Researcher: The target is a helix-turn-helix transcriptional regulator from Cystobacterineae: MSGLRRRILVGPTSRNIAESWKAPRAAVLRPIQESFFEQRALELTYRANDVRTVRVVEPHYLLLSWPAWFLLVWDHLRGAVRMLRVDRIESARLTGSTFRVRSSESMLATLGDVFAAL

The starting nanobody, numbered sequentially along its chain, is: QVQLVESGGGSVQAGGSLRLSCAASGSVSDLLRLGWFRQAPGKEREGVAALNNVAGKAYYADSVKGRFTVSLDNAKNTVYLQMNSLKPEDTALYYCAADHELNLDILSPKGVDYWGQGTQVTVSA

In silico complex, binder last:
């Protein structure tokens, strides 16, 4: 539990996003939470505008920037660290693969200027 | 889909100022990075200035810090680049860029979903 607090980062209000953001559905949130807590890779469908992709990700950090929730992930599809809006996740399921949490320094880069641990 | 249209380019003498505008034809609320890149003849496209639209924080290439300012007008869906104290080395085709997923190297052209067609900035000695 104490290590979990270091994986939840808080930033400034995301007023630019507020009108388009929608609360994530519980059916999507449960596998995300399990992936995050159990450190198991997550297969998800991500929708931005009319573009839909399926990807396997490792959720390392949760970024809270009211009203928005973001996952800071290692994205296997893109081979890169990405910041995904949780409300853009259409579906999600756990996989059998596990991962180790990467350091916030290595994953946040310039985001560390505006996000901090609880 | 989002279309980006730049304007405000032109010719100016060194020490002068220009303001570039980038109008988006779609909603900018889903765009996590908004910014400006430039390409001089014979060179690779390089990041100039970008906003993290989550935090509203701006990031700049070292070569333009203190001289350029990037900003966003949400009501107009328009990104601006205020360029002051222009130098001949700033001569380039300037592109507006945006994407739906924030690249952690915020000045990298990788992962850009939308590019404008560019607007020319020419700075004479």
């Amino acid at each position: 539990m104490s290590g979990l607090r270091r994986r939840i980062l808080v930033g400034p209000t995301s007023r630019n996003i507020a009108e388009s953001w929608k609360a994530p559905r519980a059916a999507v949130l449960r596998p995300i939470q399990e992936s995050f807590f159990e450190q198991r890779a997550l297969e998800l469908t991500y929708r931005a505008n009319d573009v839909r992709t399926v990807r396997v990700v490792e959720p390392h950090y949760l970024l809270l920037s009211w009203p928005a929730w973001f996952l800071l992930v290692w994205d296997h599809l893109r081979g890169a660290v990405r910041m995904l809006r949780v409300d853009r996740i259409e579906s999600a399921r756990l996989t059998g693969s596990t991962f180790r949490v990467r350091s916030s320094e290595s994953m946040l880069a310039t985001l560390g200027d505006v996000f901090a641990a609880l | 889909q989002v279309q980006l249209v730049e304007s405000g380019g032109g010719s100016v003498q060194a020490g002068g100022s220009l303001r570039l505008s980038c109008a988006a034809s779609g909603s900018v609320s889903d765009l996590l990075r908004l910014g400006w890149f430039r390409q001089a003849p014979g060179k690779e496209r390089e990041g100039v200035a970008a906003l993290n639209n989550v935090a509203g924080k701006a990031y700049y290439a070292d070569s333009v810090k203190g001289r350029f300012t990037v900003s966003l007008d949400n009501a107009k869906n328009t990104v601006y680049l205020q360029m002051n104290s222009l130098k001949p080395e700033d001569t380039a085709l300037y592109y507006c860029a945006a994407d739906h997923e924030l690249n952690l190297d915020i000045l990298s052209p990788k992962g850009v979903d939308y590019w404008g067609q560019g607007t020319q900035v020419t700075v004479s000695a």

Modeller: All structures and binding outcomes here are computed by a model, not measured in an experiment.

Researcher: What does A55G+N103D, in CDR2 and CDR3, do in the first round?

Modeller: The predicted effect is positive, and this becomes the baseline. The binder's Asn103 only grazes the target's Arg82, whereas the negatively charged Asp103 lies against it and forms a salt bridge. Gly55 gives up alanine's contact with the target's Val114. The new charge pair is a plausible source of the gain, though the mutations arrive together.

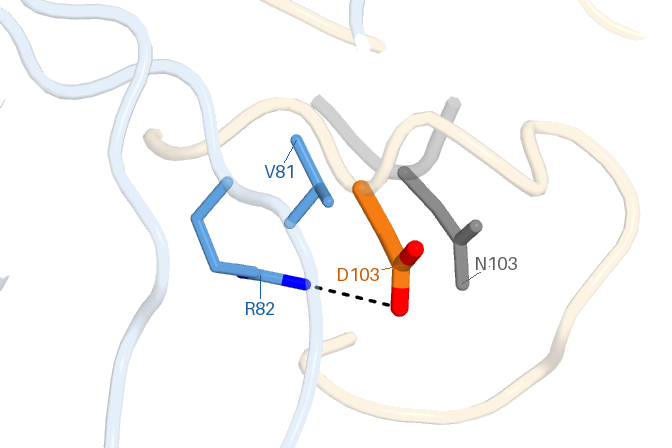
N103D beside the target's Val81 and Arg82, with the old side chain gray, the new one orange and target residues blue. Each close-up shows one of several predicted models, with close polar atoms joined by dashes; the discussion ignores those that don't recur across predictions.

Researcher: And K57F, in CDR2?

Modeller: It is a poorer predicted binder, so lysine stays. The binder's Lys57 forms a salt bridge with the target's Asp113, which an uncharged ring cannot do. That may explain the decline, but the model cannot place this variant confidently.

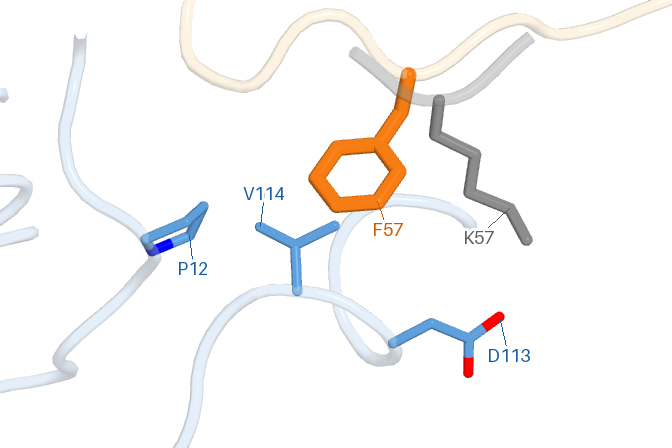
K57F with the target's Pro12, Asp113 and Val114.

Researcher: How does K110R in CDR3 fare?

Modeller: Computed binding goes up, and the mutation is carried forward. The binder's Lys110 merely brushes the target's Arg78 and Arg82. Arginine rests against the target's Arg78 and Ala80 and hydrogen bonds with its Arg82 through backbone. The broad, flat tip may offer enough packing to offset the nearby positive charges. The binder's Tyr114 also gains a hydrogen bond to the target's Asp50.

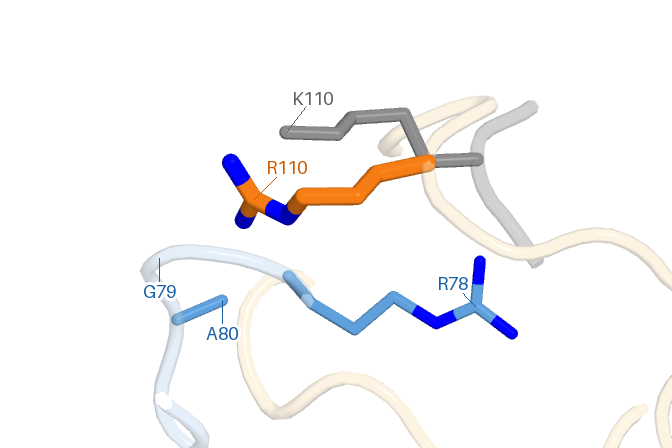
K110R with the target's Arg78, Gly79 and Ala80.

Researcher: What about L102E, also in CDR3?

Modeller: That design is far less likely to bind, by the model, and is dropped. The binder's Leu102 pairs its backbone with the target's Met83, while its side chain lies against that methionine and the target's Leu111. Glutamate yields no reliable structure; burying a charge among these nonpolar groups is probably costly.

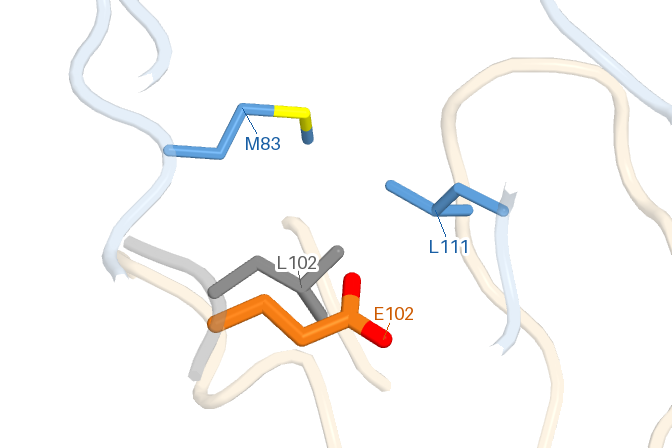
L102E with the target's Met83 and Leu111.

Researcher: What comes of H100D+D103S in the same loop?

Modeller: The predicted effect is strongly negative, so the baseline stands. The binder's His100 contacts the target's Ala48 and Arg88, but Asp100 retains only Ala48. Ser103 is short and neutral, and loses the salt bridge to the target's Arg82. Either loss could matter.

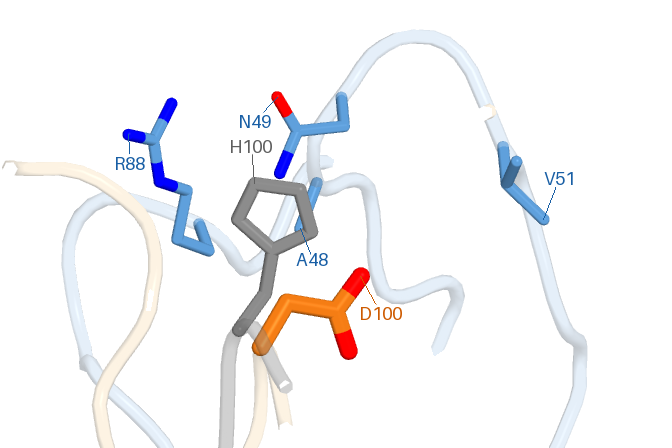
H100D with the target's Ala48, Asn49, Val51 and Arg88.

Researcher: The next round is L32I+I106S, in CDR1 and CDR3.

Modeller: Computed binding falls sharply, and neither is kept. The binder's Leu32 nestles against the target's Phe70 and Arg85, while its Ile106 hardly reaches the target's Thr110. Isoleucine branches closer to the backbone than leucine and may fit poorly, or serine may remove support within CDR3. With no trustworthy placement for the variant, both remain guesses.

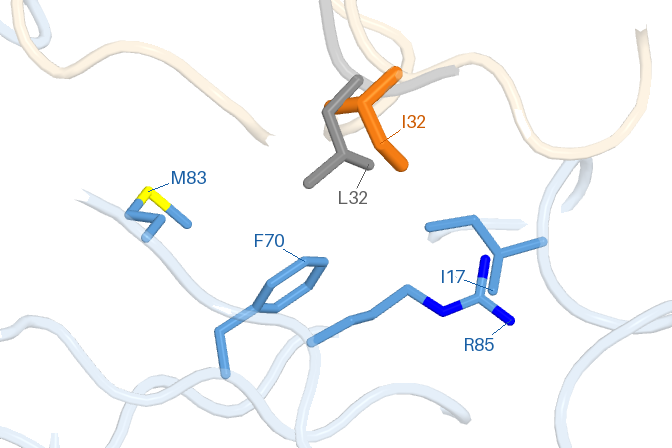
L32I with the target's Ile17, Phe70, Met83 and Arg85.

Researcher: And K57R+H100N, in CDR2 and CDR3?

Modeller: It is inferior by the score and is set aside. The binder's Arg57 keeps the salt bridge to the target's Asp113 but lacks lysine's snug contact with it. Asn100 gains a hydrogen bond to the target's Asn49, yet loses histidine's packing against the target's Arg88. Shape may therefore count alongside polar bonds, though neither mutation can be singled out.

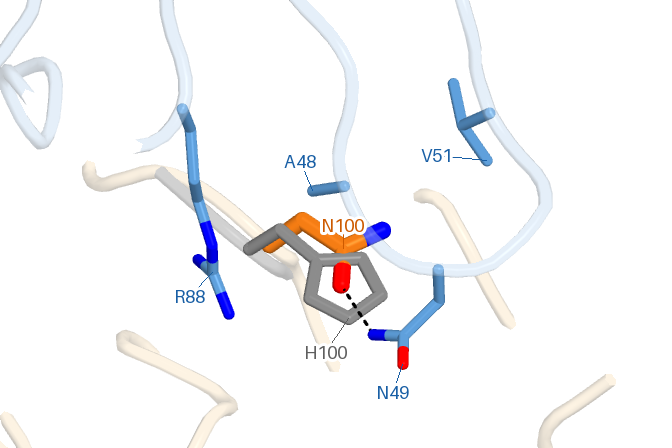
H100N with the target's Ala48, Asn49, Val51 and Arg88.

Researcher: What does D103L do in CDR3?

Modeller: It gives a much poorer predicted binder, so aspartate remains. Leucine still lies against the target's Arg82 but cannot form the salt bridge, and the binder's neighbouring Leu104 loses contact with that arginine. This single change suggests that position 103 needs negative charge more than bulk.

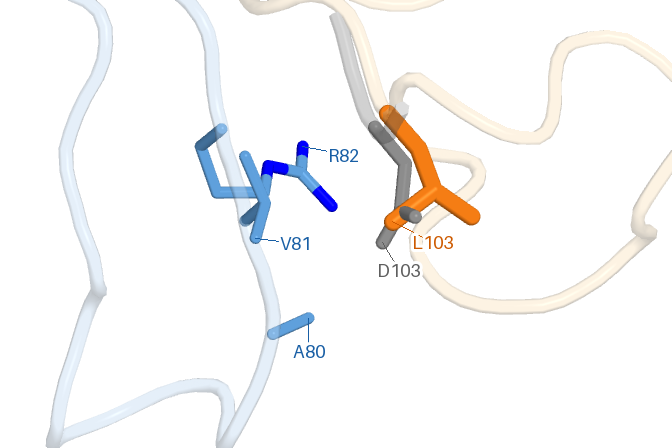
D103L with the target's Ala80, Val81 and Arg82.

Researcher: How about S29L in CDR1?

Modeller: Computed binding is essentially unchanged, and the baseline keeps serine. The binder's Ser29 touches the target's Asn16 and hydrogen bonds to its backbone. Leucine preserves the touch without the bond, so that bond seems dispensable, or the larger side chain compensates.

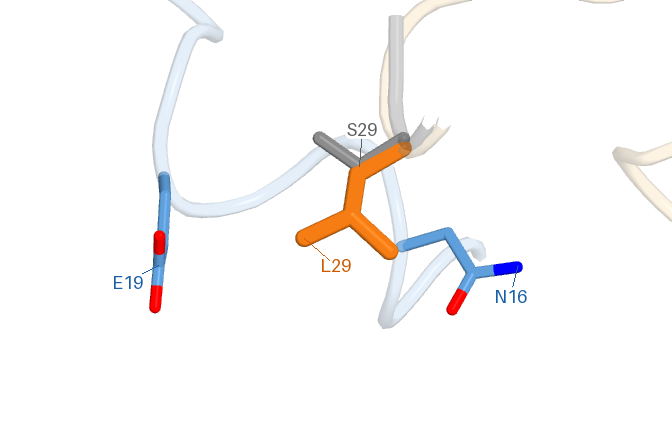
S29L with the target's Asn16 and Glu19.

Researcher: What happens with N53F+Y114W, in CDR2 and CDR3?

Modeller: By the model, it is much less likely to bind, and both are discarded. The binder's Asn53 hydrogen bonds to the target's Asn16, and its Tyr114 to the target's Asp50. Phenylalanine has no polar group, and tryptophan replaces the hydroxyl with a larger ring system. Either could disrupt a polar contact, but the predicted arrangement is too uncertain to tell.

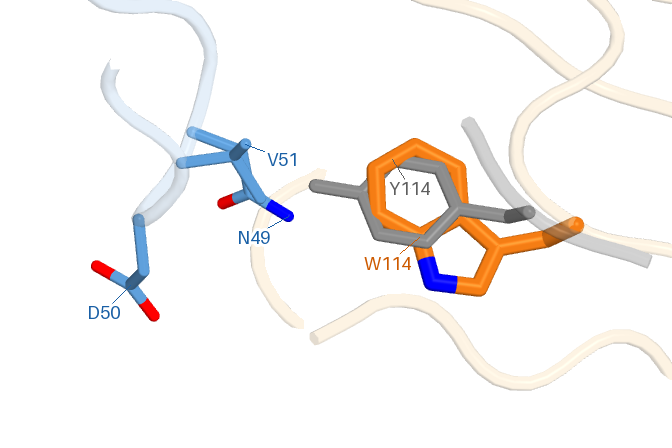
Y114W with the target's Asn49, Asp50 and Val51.

Researcher: And L104I+Y114H, both in CDR3?

Modeller: The predicted effect is heavily negative, leaving the baseline as it is. The binder's Leu104 sits among the target's Leu72, Val81, Leu108 and Leu111, and pairs backbones with Val81. Isoleucine shifts toward the target's Met107 and Ala109, losing Leu72 and that pairing. The binder's shorter His114 also loses the bond to the target's Asp50. Both changes plausibly contribute.

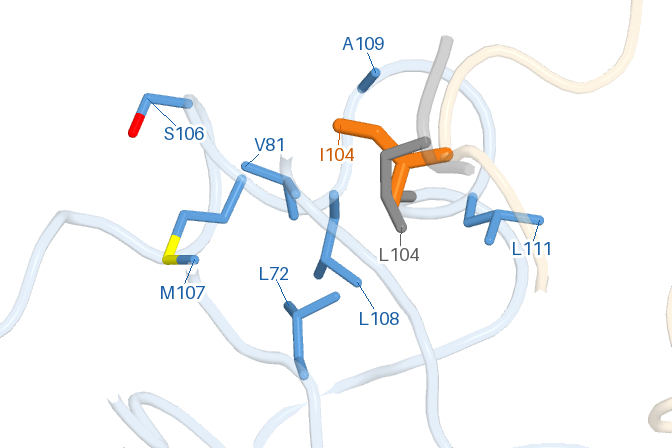
L104I with the target's Leu72, Val81, Met107, Leu108, Ala109 and Leu111.

Researcher: What about N52R+I106E, in CDR2 and CDR3?

Modeller: This one is far inferior by the score and is not retained. Both original residues only skim the target. The binder's Arg52 now reaches the target's Val114, while Glu106 finds no lasting partner. Meanwhile the binder's Leu32, Leu102 and Leu104 each lose some packing, so the new charged side chains may disturb the loops.

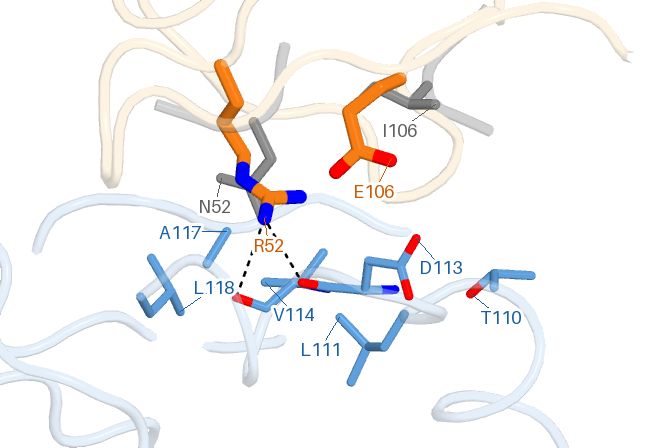
N52R+I106E with the target's Thr110, Leu111, Asp113 and Val114.

Researcher: Next comes G55A+D113N, again in CDR2 and CDR3.

Modeller: It is a better predicted binder and becomes the baseline. The binder's Gly55 scarcely meets the target's Pro12, and restoring alanine recovers the contact with the target's Val114. The binder's Asn113 rests on the target's Val51, as aspartate does. A neutral amide may suit that nonpolar neighbour better, but the credit cannot be divided.

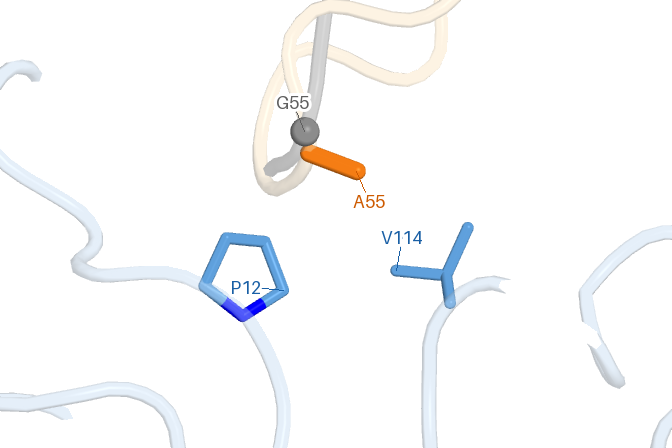
G55A with the target's Pro12 and Val114.

Researcher: How does L102V+R110L in CDR3 turn out?

Modeller: Computed binding goes down steeply, so the pair is rejected. The binder's Val102 keeps the backbone pairing with the target's Met83 but loses leucine's packing on Met83 and Leu111. The binder's Leu110 no longer covers the target's Arg78 and Ala80. This round alone cannot say which loss matters.

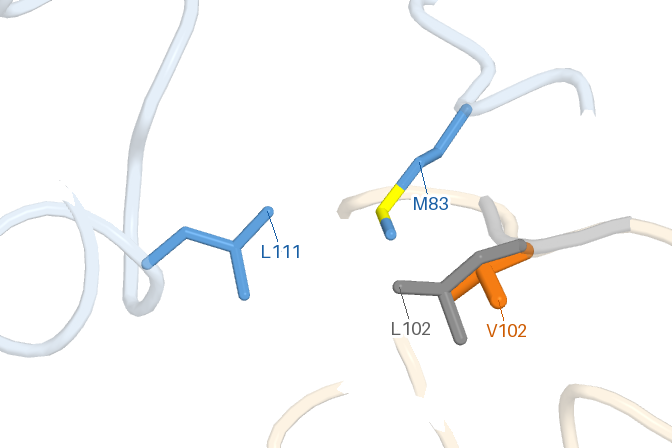
L102V with the target's Met83 and Leu111.

Researcher: And I106A+G111T, in the same loop?

Modeller: The result is a far poorer predicted binder, and the baseline holds. The binder's Ala106 loses isoleucine's faint contact with the target's Thr110. Its Thr111 presses against the target's Arg82, which glycine only brushes, while its Asp103 loses packing there. Threonine may crowd the arginine, or the loop may need isoleucine's bulk or glycine's flexibility.

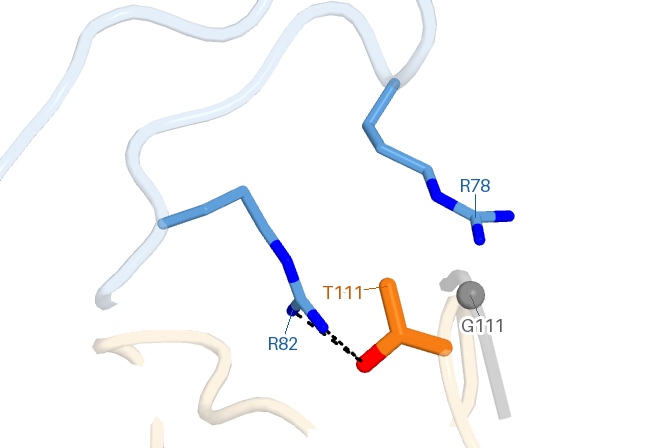
G111T with the target's Arg78 and Arg82.

Researcher: What does N113S do in CDR3?

Modeller: The predicted effect is negative, so asparagine stays. The binder's Asn113 leans on the target's Val51, whereas serine makes no consistent contact. Both aspartate and asparagine reach that valine, suggesting serine is simply too short.

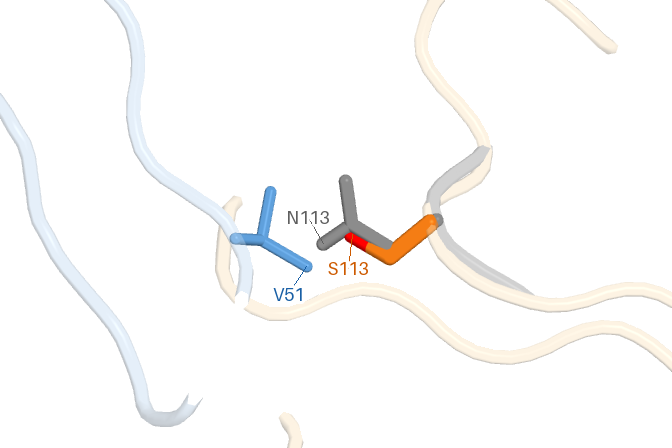
N113S with the target's Val51.

Researcher: What about L102V on its own?

Modeller: It is superior by the score and is kept. The binder's Val102 retains backbone pairing and side-chain contact with the target's Met83, but loses the target's Leu111. The contacts do not explain the gain, though valine's preference for extended backbones might help. Since valine is favorable alone, the earlier L102V+R110L decline points to R110L, at least in that combination.

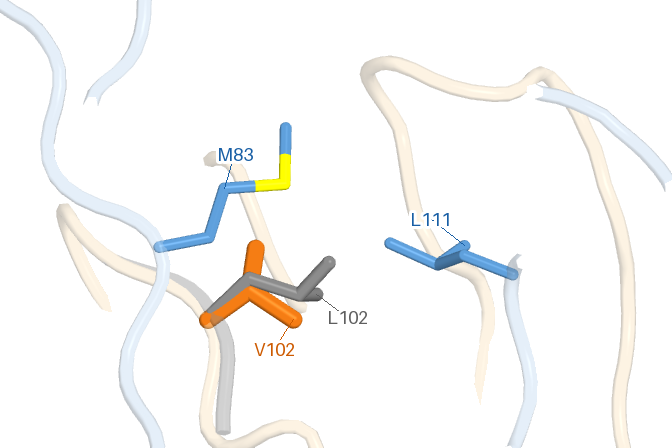
L102V with the target's Met83 and Leu111.

Researcher: Which design is best overall?

Modeller: This last one, carrying L102V+N103D+K110R+D113N, with position 55 back to alanine. It is a far better predicted binder than the start, and its modelled interface is confident: QVQLVESGGGSVQAGGSLRLSCAASGSVSDLLRLGWFRQAPGKEREGVAALNNVAGKAYYADSVKGRFTVSLDNAKNTVYLQMNSLKPEDTALYYCAADHEVDLDILSPRGVNYWGQGTQVTVSA

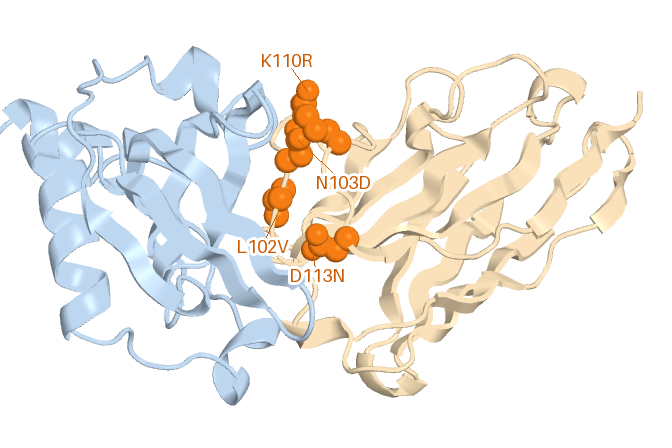
The final complex, with the target pale blue, the binder pale orange and side chains differing from the start as orange spheres.

Researcher: What does this target want from a binder?

Modeller: The predictions favor a CDR3 that pairs its backbone with the target's strand at Val81 and Met83, through binder positions 104 and 102. Those positions suit nonpolar side chains, leucine at 104 and valine at 102. On either side of Val102, the binder's Glu101 forms salt bridges with the target's Arg55 and Arg82, and its Asp103 with Arg82. The binder's Arg110 covers the target's Arg78 and Ala80, and its Asn113 reaches the target's Val51.

In the other loops, the favored design sets Leu32 and Val54 against the target's Phe70, Asp30 against its Arg85 and Arg88, and Lys57 against its Asp113, although binder positions 30, 54 and 101 are never varied.

The predictions disfavor glutamate at binder position 102, loss of charge at 103, phenylalanine at 57, serine at 113 and probably leucine at 110. Every design replacing the binder's His100, Ile106 or Tyr114 also fares worse, but always with a second mutation, so the case for keeping those is less certain.